The target is phosphoribosyl-ATP pyrophosphatase from Actinomycetes: MKTFESLFAELSEKAANQTPGSLTVDELGKGTHFIGKKIIEEAGETWIAAEYEGAERTAEEMSQLIYHLQVMMIDRGITLDDIYKNL

The starting nanobody, numbered sequentially along its chain: QVQLVESGGGLVQAGASLRLSCAASGSISSSGIITMGWYRQAPGKQRELVAAIDMGDGSANYADSVKGRFTISRDRAKNMVYLQMNSLKPEDTAVYYCNFFQLTELSIENSWGQGTQVTVSS

Predicted structure:
């Protein structure tokens, strides 16, 4: 079972390794514009799932949104503490 | 913050060689993981990894399209990374960007250079 913290640690380590074929490395290589588009896409799918598809699908889409938010954090050098101090 | 200065790009004929250099300066940690590397972006394409090297242990990885032709190396003391590009093909034409990634327990740094043009004519 992953948490927000353990996922971020995993993604950060993948980014540091820069292994070809990793989804996280691929998206980081494409850059901020690409990652931002993925965030918008997953946010939209979260909205649609909430309106029409039910809680299980909404949670799946929220999980994808969280993933891409964390990729953006890594892209911009934003840490967990940076997020938490604003909550 | 880390600043990156690339050099070594240019216009060459197919089969020629070029050597790119990238110097990192600024807030570079003595602890944690530091990886430097090169990405490239051809017109109308997404930016893609070319090669990366762990500045600590020197382990490197390469995109399949450049294996055997390109060699990445580093100078740890000067915080520099180099890309030796041999047997250049027109398909290697792109803007080449240096990347600096630093992961410590307390911080993440992901910095990009402004890019250097490599053009390979047939």
């Amino acid at each position: 079972m992953k948490t927000f913290e353990s996922l971020f640690a995993e993604l950060s380590e993948k980014a540091a390794n820069q292994t070809p074929g990793s989804l996280t490395v691929d998206e980081l290589g494409k850059g901020t514009h690409f990652i931002g588009k993925k965030i918008i896409e997953e946010a939209g799918e979260t909205w649609i799932a909430a309106e029409y598809e039910g809680a299980e699908r909404t949670a799946e889409e929220m999980s994808q949104l969280i993933y891409h938010l964390q990729v953006m954090m890594i892209d911009r050098g934003i840490t967990l503490d940076d997020i938490y101090k604003n909550l | 913050q880390v600043q990156l200065v690339e050099s070594g790009g240019g216009l060459v004929q197919a089969g020629a060689s070029l050597r790119l250099s990238c110097a990192a300066s600024g807030s570079i940690s003595s602890s944690g993981i530091i990886t430097m590397g090169w990405y490239r972006q051809a017109p109308g394409k997404q930016r893609e990894l070319v090669a990366a090297i762990d500045m600590g242990d020197g382990s490197a990885n390469y995109a399949d399209s450049v294996k055997g032709r390109f060699t990445i190396s580093r100078d740890r003391a000067k915080n520099m990374v180099y890309l030796q590009m041999n047997s250049l093909k027109p398909e290697d034409t792109a803007v080449y960007y240096c990347n600096f990634f630093q992961l410590t327990e307390l911080s993440i740094e992901n910095s990009w250079g402004q890019g250097t043009q490599v053009t390979v004519s047939s």

Every structure and change in binding described here comes from calculation, not from experiment.

The binder's Leu106, in CDR3, only grazes the target's Thr79. What does the substitution L106T do?

Prediction: It is computed to be favorable, and this mutant becomes the parent sequence. Thr106 makes the same glancing contact, so the contacts do not explain the gain. A small polar side chain may simply suit the edge of the interface.

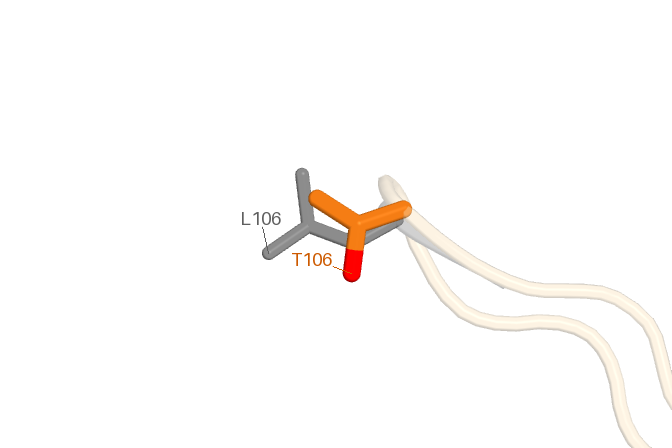
L106T, with the old side chain gray and the new one orange; target residues, blue in close-ups, are too distant to be drawn here. Each close-up shows one of several predicted models, with close polar atoms joined by dashes; some don't hold up in repeat predictions, and the text doesn't count them.

In CDR3, Leu103 rests against the target's Ser12 and Ala16, while Thr106 brushes Thr79. How do L103H and T106Q fare together?

Prediction: The pair is strongly disfavored by the calculation, which finds no reliable binding pose. Polar histidine replacing a packed leucine is the likelier cause, but this mutant cannot separate the two substitutions.

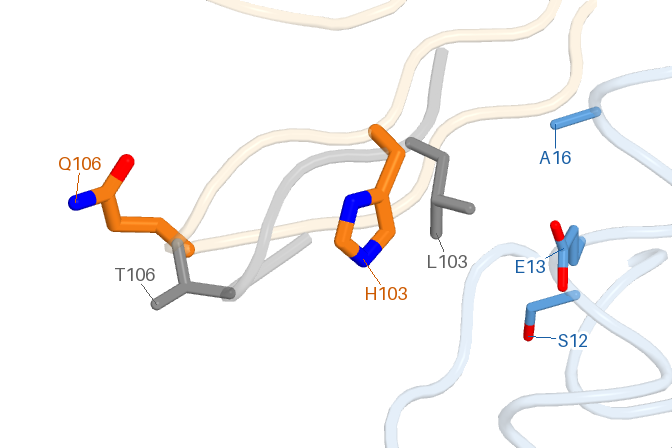
L103H and T106Q, overlaid on the parent's pose, with target Ser12, Glu13 and Ala16.

What if L103K alone replaces the leucine that lies on the target's Ser12 and Ala16?

Prediction: Lysine is computed to be highly unfavorable, and no convincing complex forms. This patch of target helix probably prefers a branched, nonpolar side chain to one whose charge needs water around it.

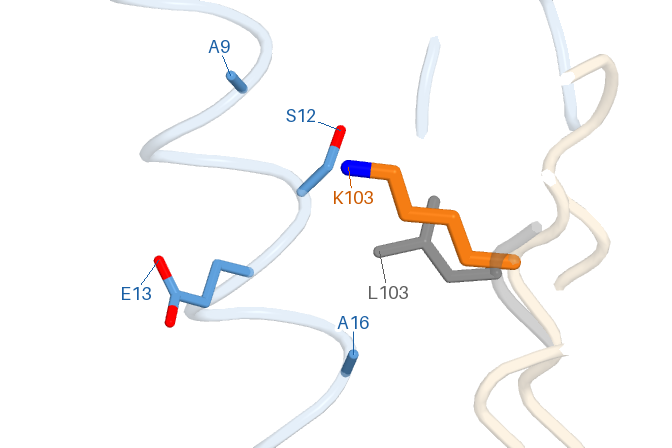
L103K, overlaid on the parent's pose, with target Ala9, Ser12, Glu13 and Ala16.

Asn110 of CDR3 hydrogen-bonds to the backbone of the target's Asp75. What comes of N110H?

Prediction: The calculation disfavors it. His110 leans on the target's Leu28 and gives up the hydrogen bond. The new packing apparently does not repay the loss of a well-placed amide.

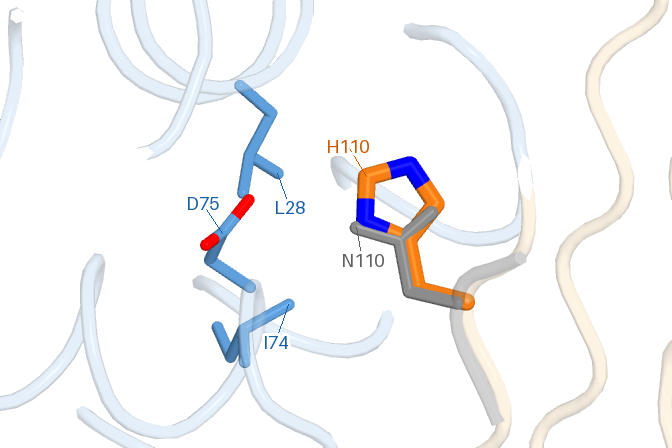
N110H with target Leu28, Ile74 and Asp75.

Ile108, also in CDR3, sits against the target's Phe8 and Gly77. How does I108V, one carbon smaller, compare?

Prediction: It is computed to be very unfavorable, leaving the binder without a dependable pose. Valine keeps isoleucine's branching and nonpolar character, so it may just be too short to fill the space.

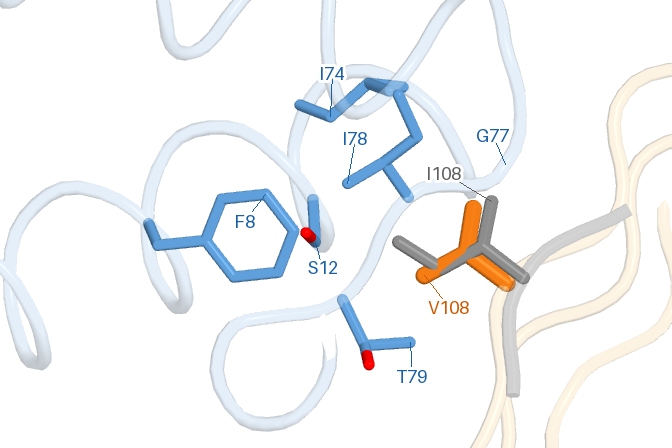
I108V with target residues including Phe8, Ile74 and Gly77.

And what does I108T do in place of that isoleucine, beside the target's Phe8 and Gly77?

Prediction: Threonine is heavily disfavored too, again with no trustworthy pose. It is as short as valine and adds a hydroxyl, which is probably costly to bury near a phenyl ring.

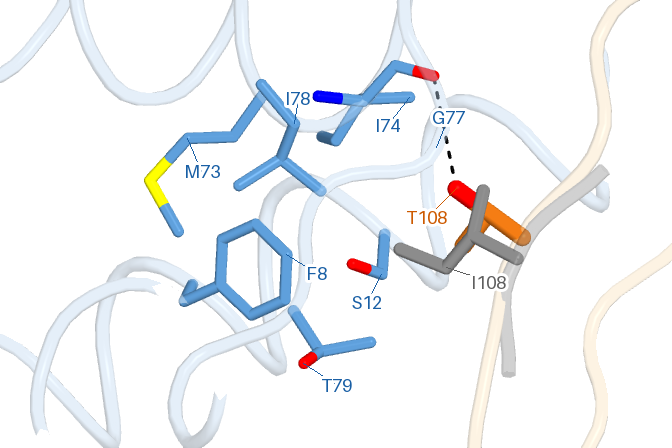
I108T with target residues including Phe8, Met73, Ile74 and Gly77.

The ring of Phe101 in CDR3 nestles among the target's Ala15, Ala16 and Ile74. What follows from F101V?

Prediction: This mutant is computed to be far less favorable than the parent sequence, and its placement on the target is uncertain. Valine is nonpolar but presumably cannot span these helical residues as the ring does.

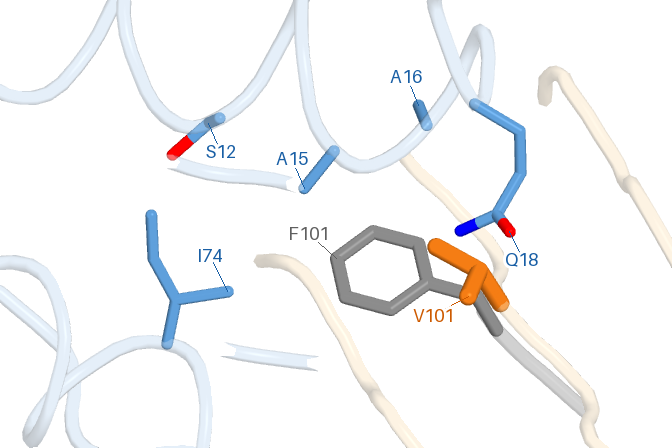
F101V with target Ser12, Ala15, Ala16, Gln18 and Ile74.

How about F101P, which puts proline where the phenyl ring meets the target's Ala15, Ala16 and Ile74?

Prediction: The calculation strongly disfavors it and settles on no clear pose. Proline offers much less packing surface, and its constrained backbone may also distort CDR3.

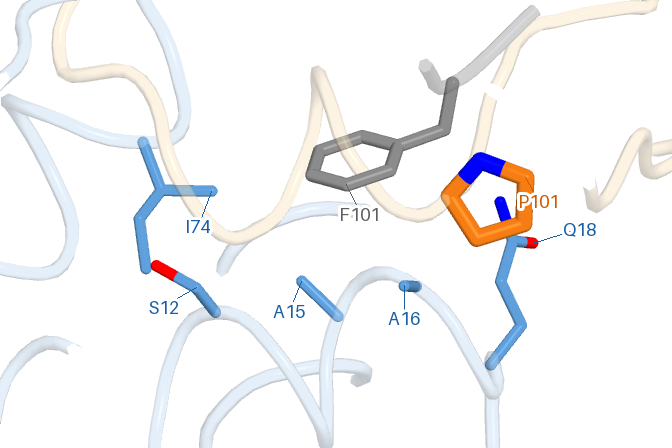
F101P, overlaid on the parent's pose, with target residues including Ala15, Ala16 and Ile74.

Ile108 touches the target's Phe8 and Gly77. What happens with I108L, which keeps the size and moves the branch?

Prediction: It is computed to be highly unfavorable. Leu108 still meets the target's Gly77 and picks up Ile74, but loses Phe8. Taken with valine and threonine, this suggests that the site needs isoleucine's particular shape as well as its bulk.

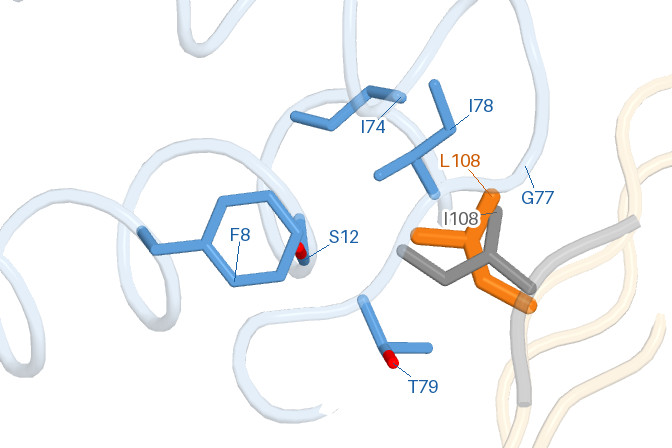
I108L with target residues including Phe8, Ile74 and Gly77.

In CDR1, Thr35 hydrogen-bonds to the backbone of the target's Ala16 and lies against Gln18. What is the effect of T35L?

Prediction: Leucine is sharply disfavored by the calculation, and no reliable complex emerges. It has no hydroxyl to make the bond, and its extra bulk may crowd the target.

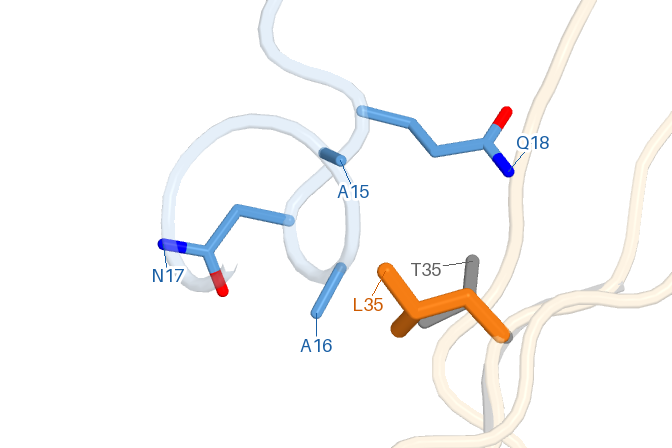
T35L, overlaid on the parent's pose, with target Ala15, Ala16, Asn17 and Gln18.

Asn61 of CDR2 hydrogen-bonds to the backbone of the target's Asn17 and contacts Pro20. Where does lengthening it with N61Q lead?

Prediction: The substitution is computed to be very unfavorable, with the pose left unresolved. The amide remains, but an extra methylene probably makes it harder to fit against this target loop.

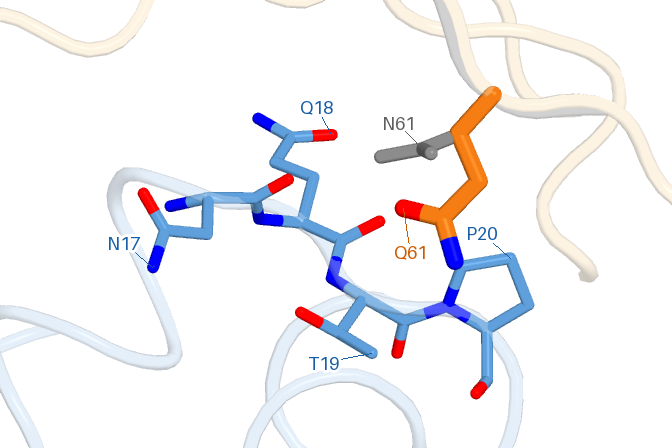
N61Q, overlaid on the parent's pose, with target Asn17, Gln18, Thr19 and Pro20.

Glu109 in CDR3 has no lasting contact with the target. What should we expect from E109T?

Prediction: The calculation favors it, and it joins L106T in the parent sequence. Thr109 has no steady partner either, so contacts offer no explanation. Removing a negative charge or adding a beta-branched residue to the loop might help indirectly.

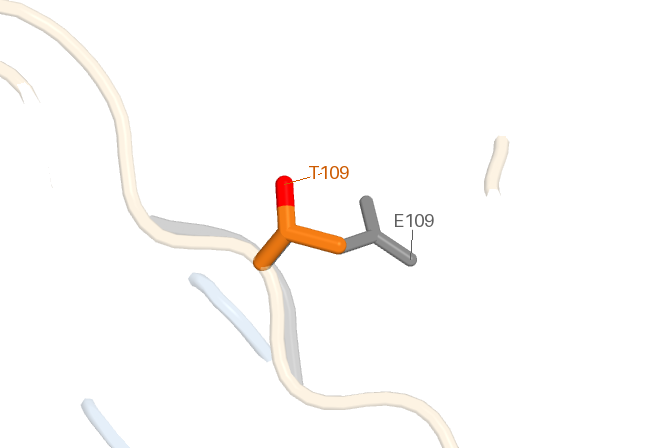
E109T, with no target residue near enough to be drawn.

Ile33 of CDR1 rests on the target's Ala16, while Asp54 of CDR2 makes no consistent contact. What do I33K and D54N do together?

Prediction: The pair is computed to be favorable, and both are carried forward. Lys33 keeps the packing on the target's Ala16, adding a salt bridge to Glu13 and a hydrogen bond to Asn17. Asn54 gains no steady contact. It is tempting to credit the lysine, but this mutant alone cannot tell us which substitution matters.

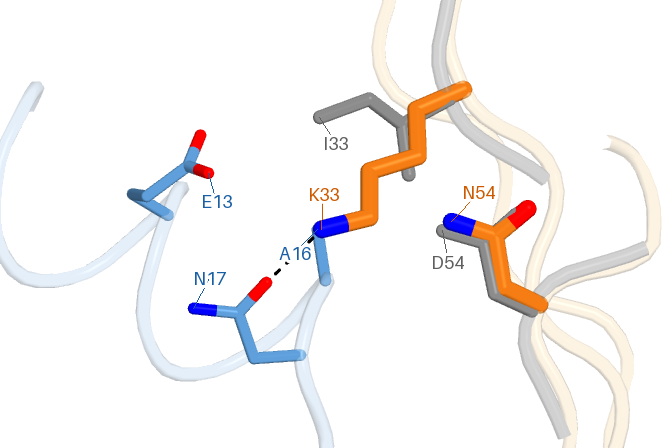
I33K and D54N with target Glu13, Ala16 and Asn17.

Asn61 engages the target's Asn17 backbone and Pro20, and Phe101 covers its Ala15, Ala16 and Ile74. How does N61V with F101G turn out?

Prediction: This mutant is strongly disfavored and has no credible pose. Valine's side chain cannot hydrogen-bond, and glycine leaves nothing where the ring was. Either loss, or both, could be responsible.

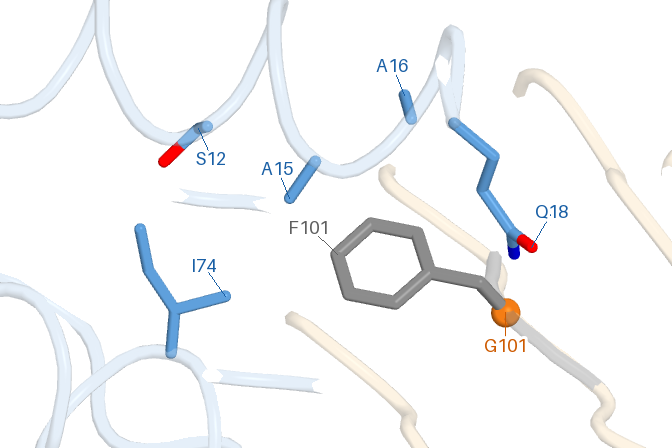
F101G, overlaid on the parent's pose, with target residues including Ala15, Ala16 and Ile74.

Lys33 reaches the target's Glu13, Ala16 and Asn17, while Asn61 holds its Asn17 backbone and Pro20. What about glutamine at both positions, K33Q and N61Q?

Prediction: The combination is computed to be unfavorable. Gln33 loses the salt bridge, keeps the other contacts and bonds to the target's Ala16 backbone. Gln61 bonds to the backbone of Asn17 and Gln18 but leaves Pro20. The binder's Leu49 also loses Pro20, and its Thr35 and Tyr39 stop packing against Gln18. Added hydrogen bonds seem not to offset looser packing, though neither substitution can take the blame alone.

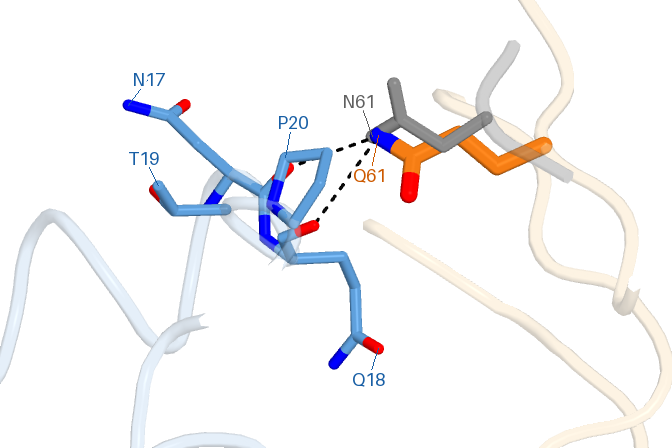
N61Q with target Asn17, Gln18, Thr19 and Pro20.

What if F101W enlarges the ring that sits on the target's Ala15, Ala16 and Ile74?

Prediction: Tryptophan is disfavored by the calculation. It keeps the target's Ala15 and Ile74 and reaches Gln18 and Leu28, but leaves Ala16. The binder's Leu103 and Ile108 gain packing, yet its Lys33 comes off Ala16, and its Asn61 and Asn99 lose their hydrogen bonds to the target's Asn17 and Gln18, respectively. The larger ring probably shifts the binder at the expense of these contacts.

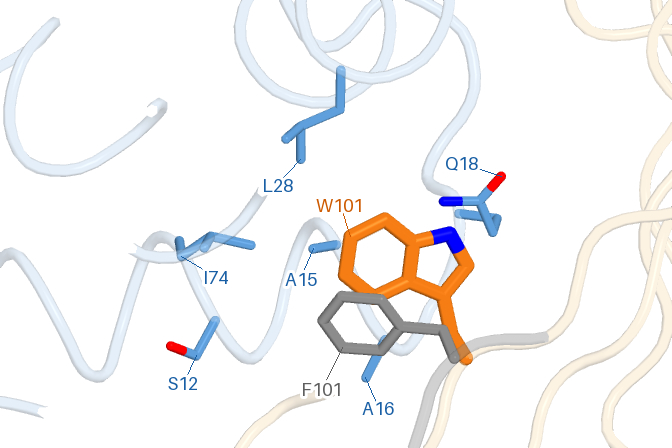
F101W with target residues including Ala15, Ala16, Gln18, Leu28 and Ile74.

Lys33 pairs with the target's Glu13, bonds to Asn17 and lies on Ala16. What happens when K33I restores isoleucine while the binder keeps Asn54?

Prediction: The change is computed to be roughly neutral, and the parent sequence keeps lysine. Ile33 only skims the target's Ala16, and both polar contacts are gone. They evidently add little, perhaps because water competes for them. By inference, the earlier gain owes more to D54N.

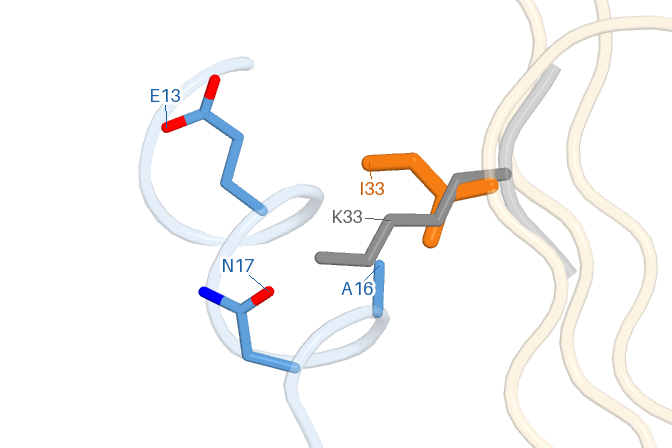
K33I with target Glu13, Ala16 and Asn17.

Thr35 bonds to the target's Ala16 backbone and touches Gln18, while Asn110 bonds to its Asp75 backbone. What results from T35V with N110S?

Prediction: The calculation heavily disfavors the pair and yields no well-defined complex. Valine has threonine's shape without its hydroxyl, and serine is shorter than asparagine. Both hydrogen bonds may therefore be lost, though their shares cannot be separated.

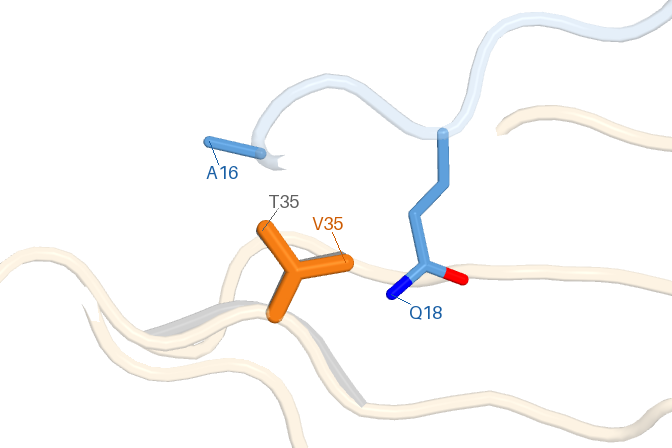
T35V, overlaid on the parent's pose, with target Ala16 and Gln18.

The best design carries I33K, D54N, L106T and E109T, and is computed to be far more favorable than the start, with a confidently modelled interface: QVQLVESGGGLVQAGASLRLSCAASGSISSSGKITMGWYRQAPGKQRELVAAINMGDGSANYADSVKGRFTISRDRAKNMVYLQMNSLKPEDTAVYYCNFFQLTETSITNSWGQGTQVTVSS

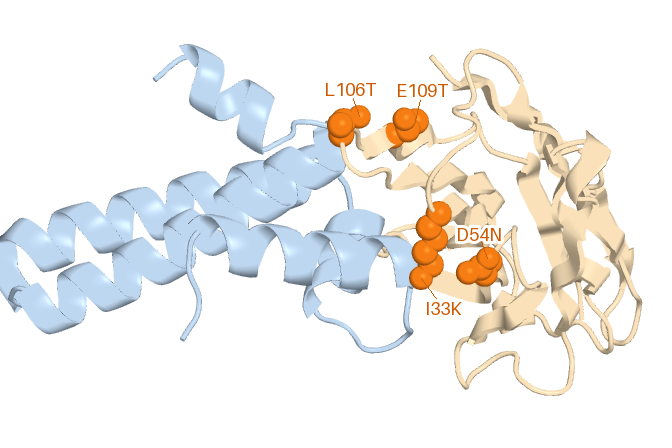
The final complex, with the target pale blue, the binder pale orange and the side chains that differ from the start as orange spheres.

So what does this target want from a binder? The predictions favor closely fitted nonpolar side chains in CDR3: Phe101 on the target's Ala15, Ala16 and Ile74, Leu103 on its Ser12 and Ala16, and Ile108 on its Phe8 and Gly77. They also favor short polar side chains that bond to the target's backbone, with the binder's Thr35, Asn61 and Asn110 reaching Ala16, Asn17 and Asp75, respectively.

Other modelled contacts go untested. The binder's Tyr39, Ala52 and Asn99 surround the target's Gln18, while framework residues Gln46, Arg47, Leu49 and Trp112 between them cover the target's Pro20, Gly29 and Lys30.

The predictions argue against resizing the ring at binder position 101, charging 103, reshaping 108, or trading the short hydrogen-bonding residues for bulkier or nonpolar ones. Position 33 accepts lysine or isoleucine about equally. The favored changes lie where the binder has little or no contact with the target, with small, uncharged polar residues at 54, 106 and 109.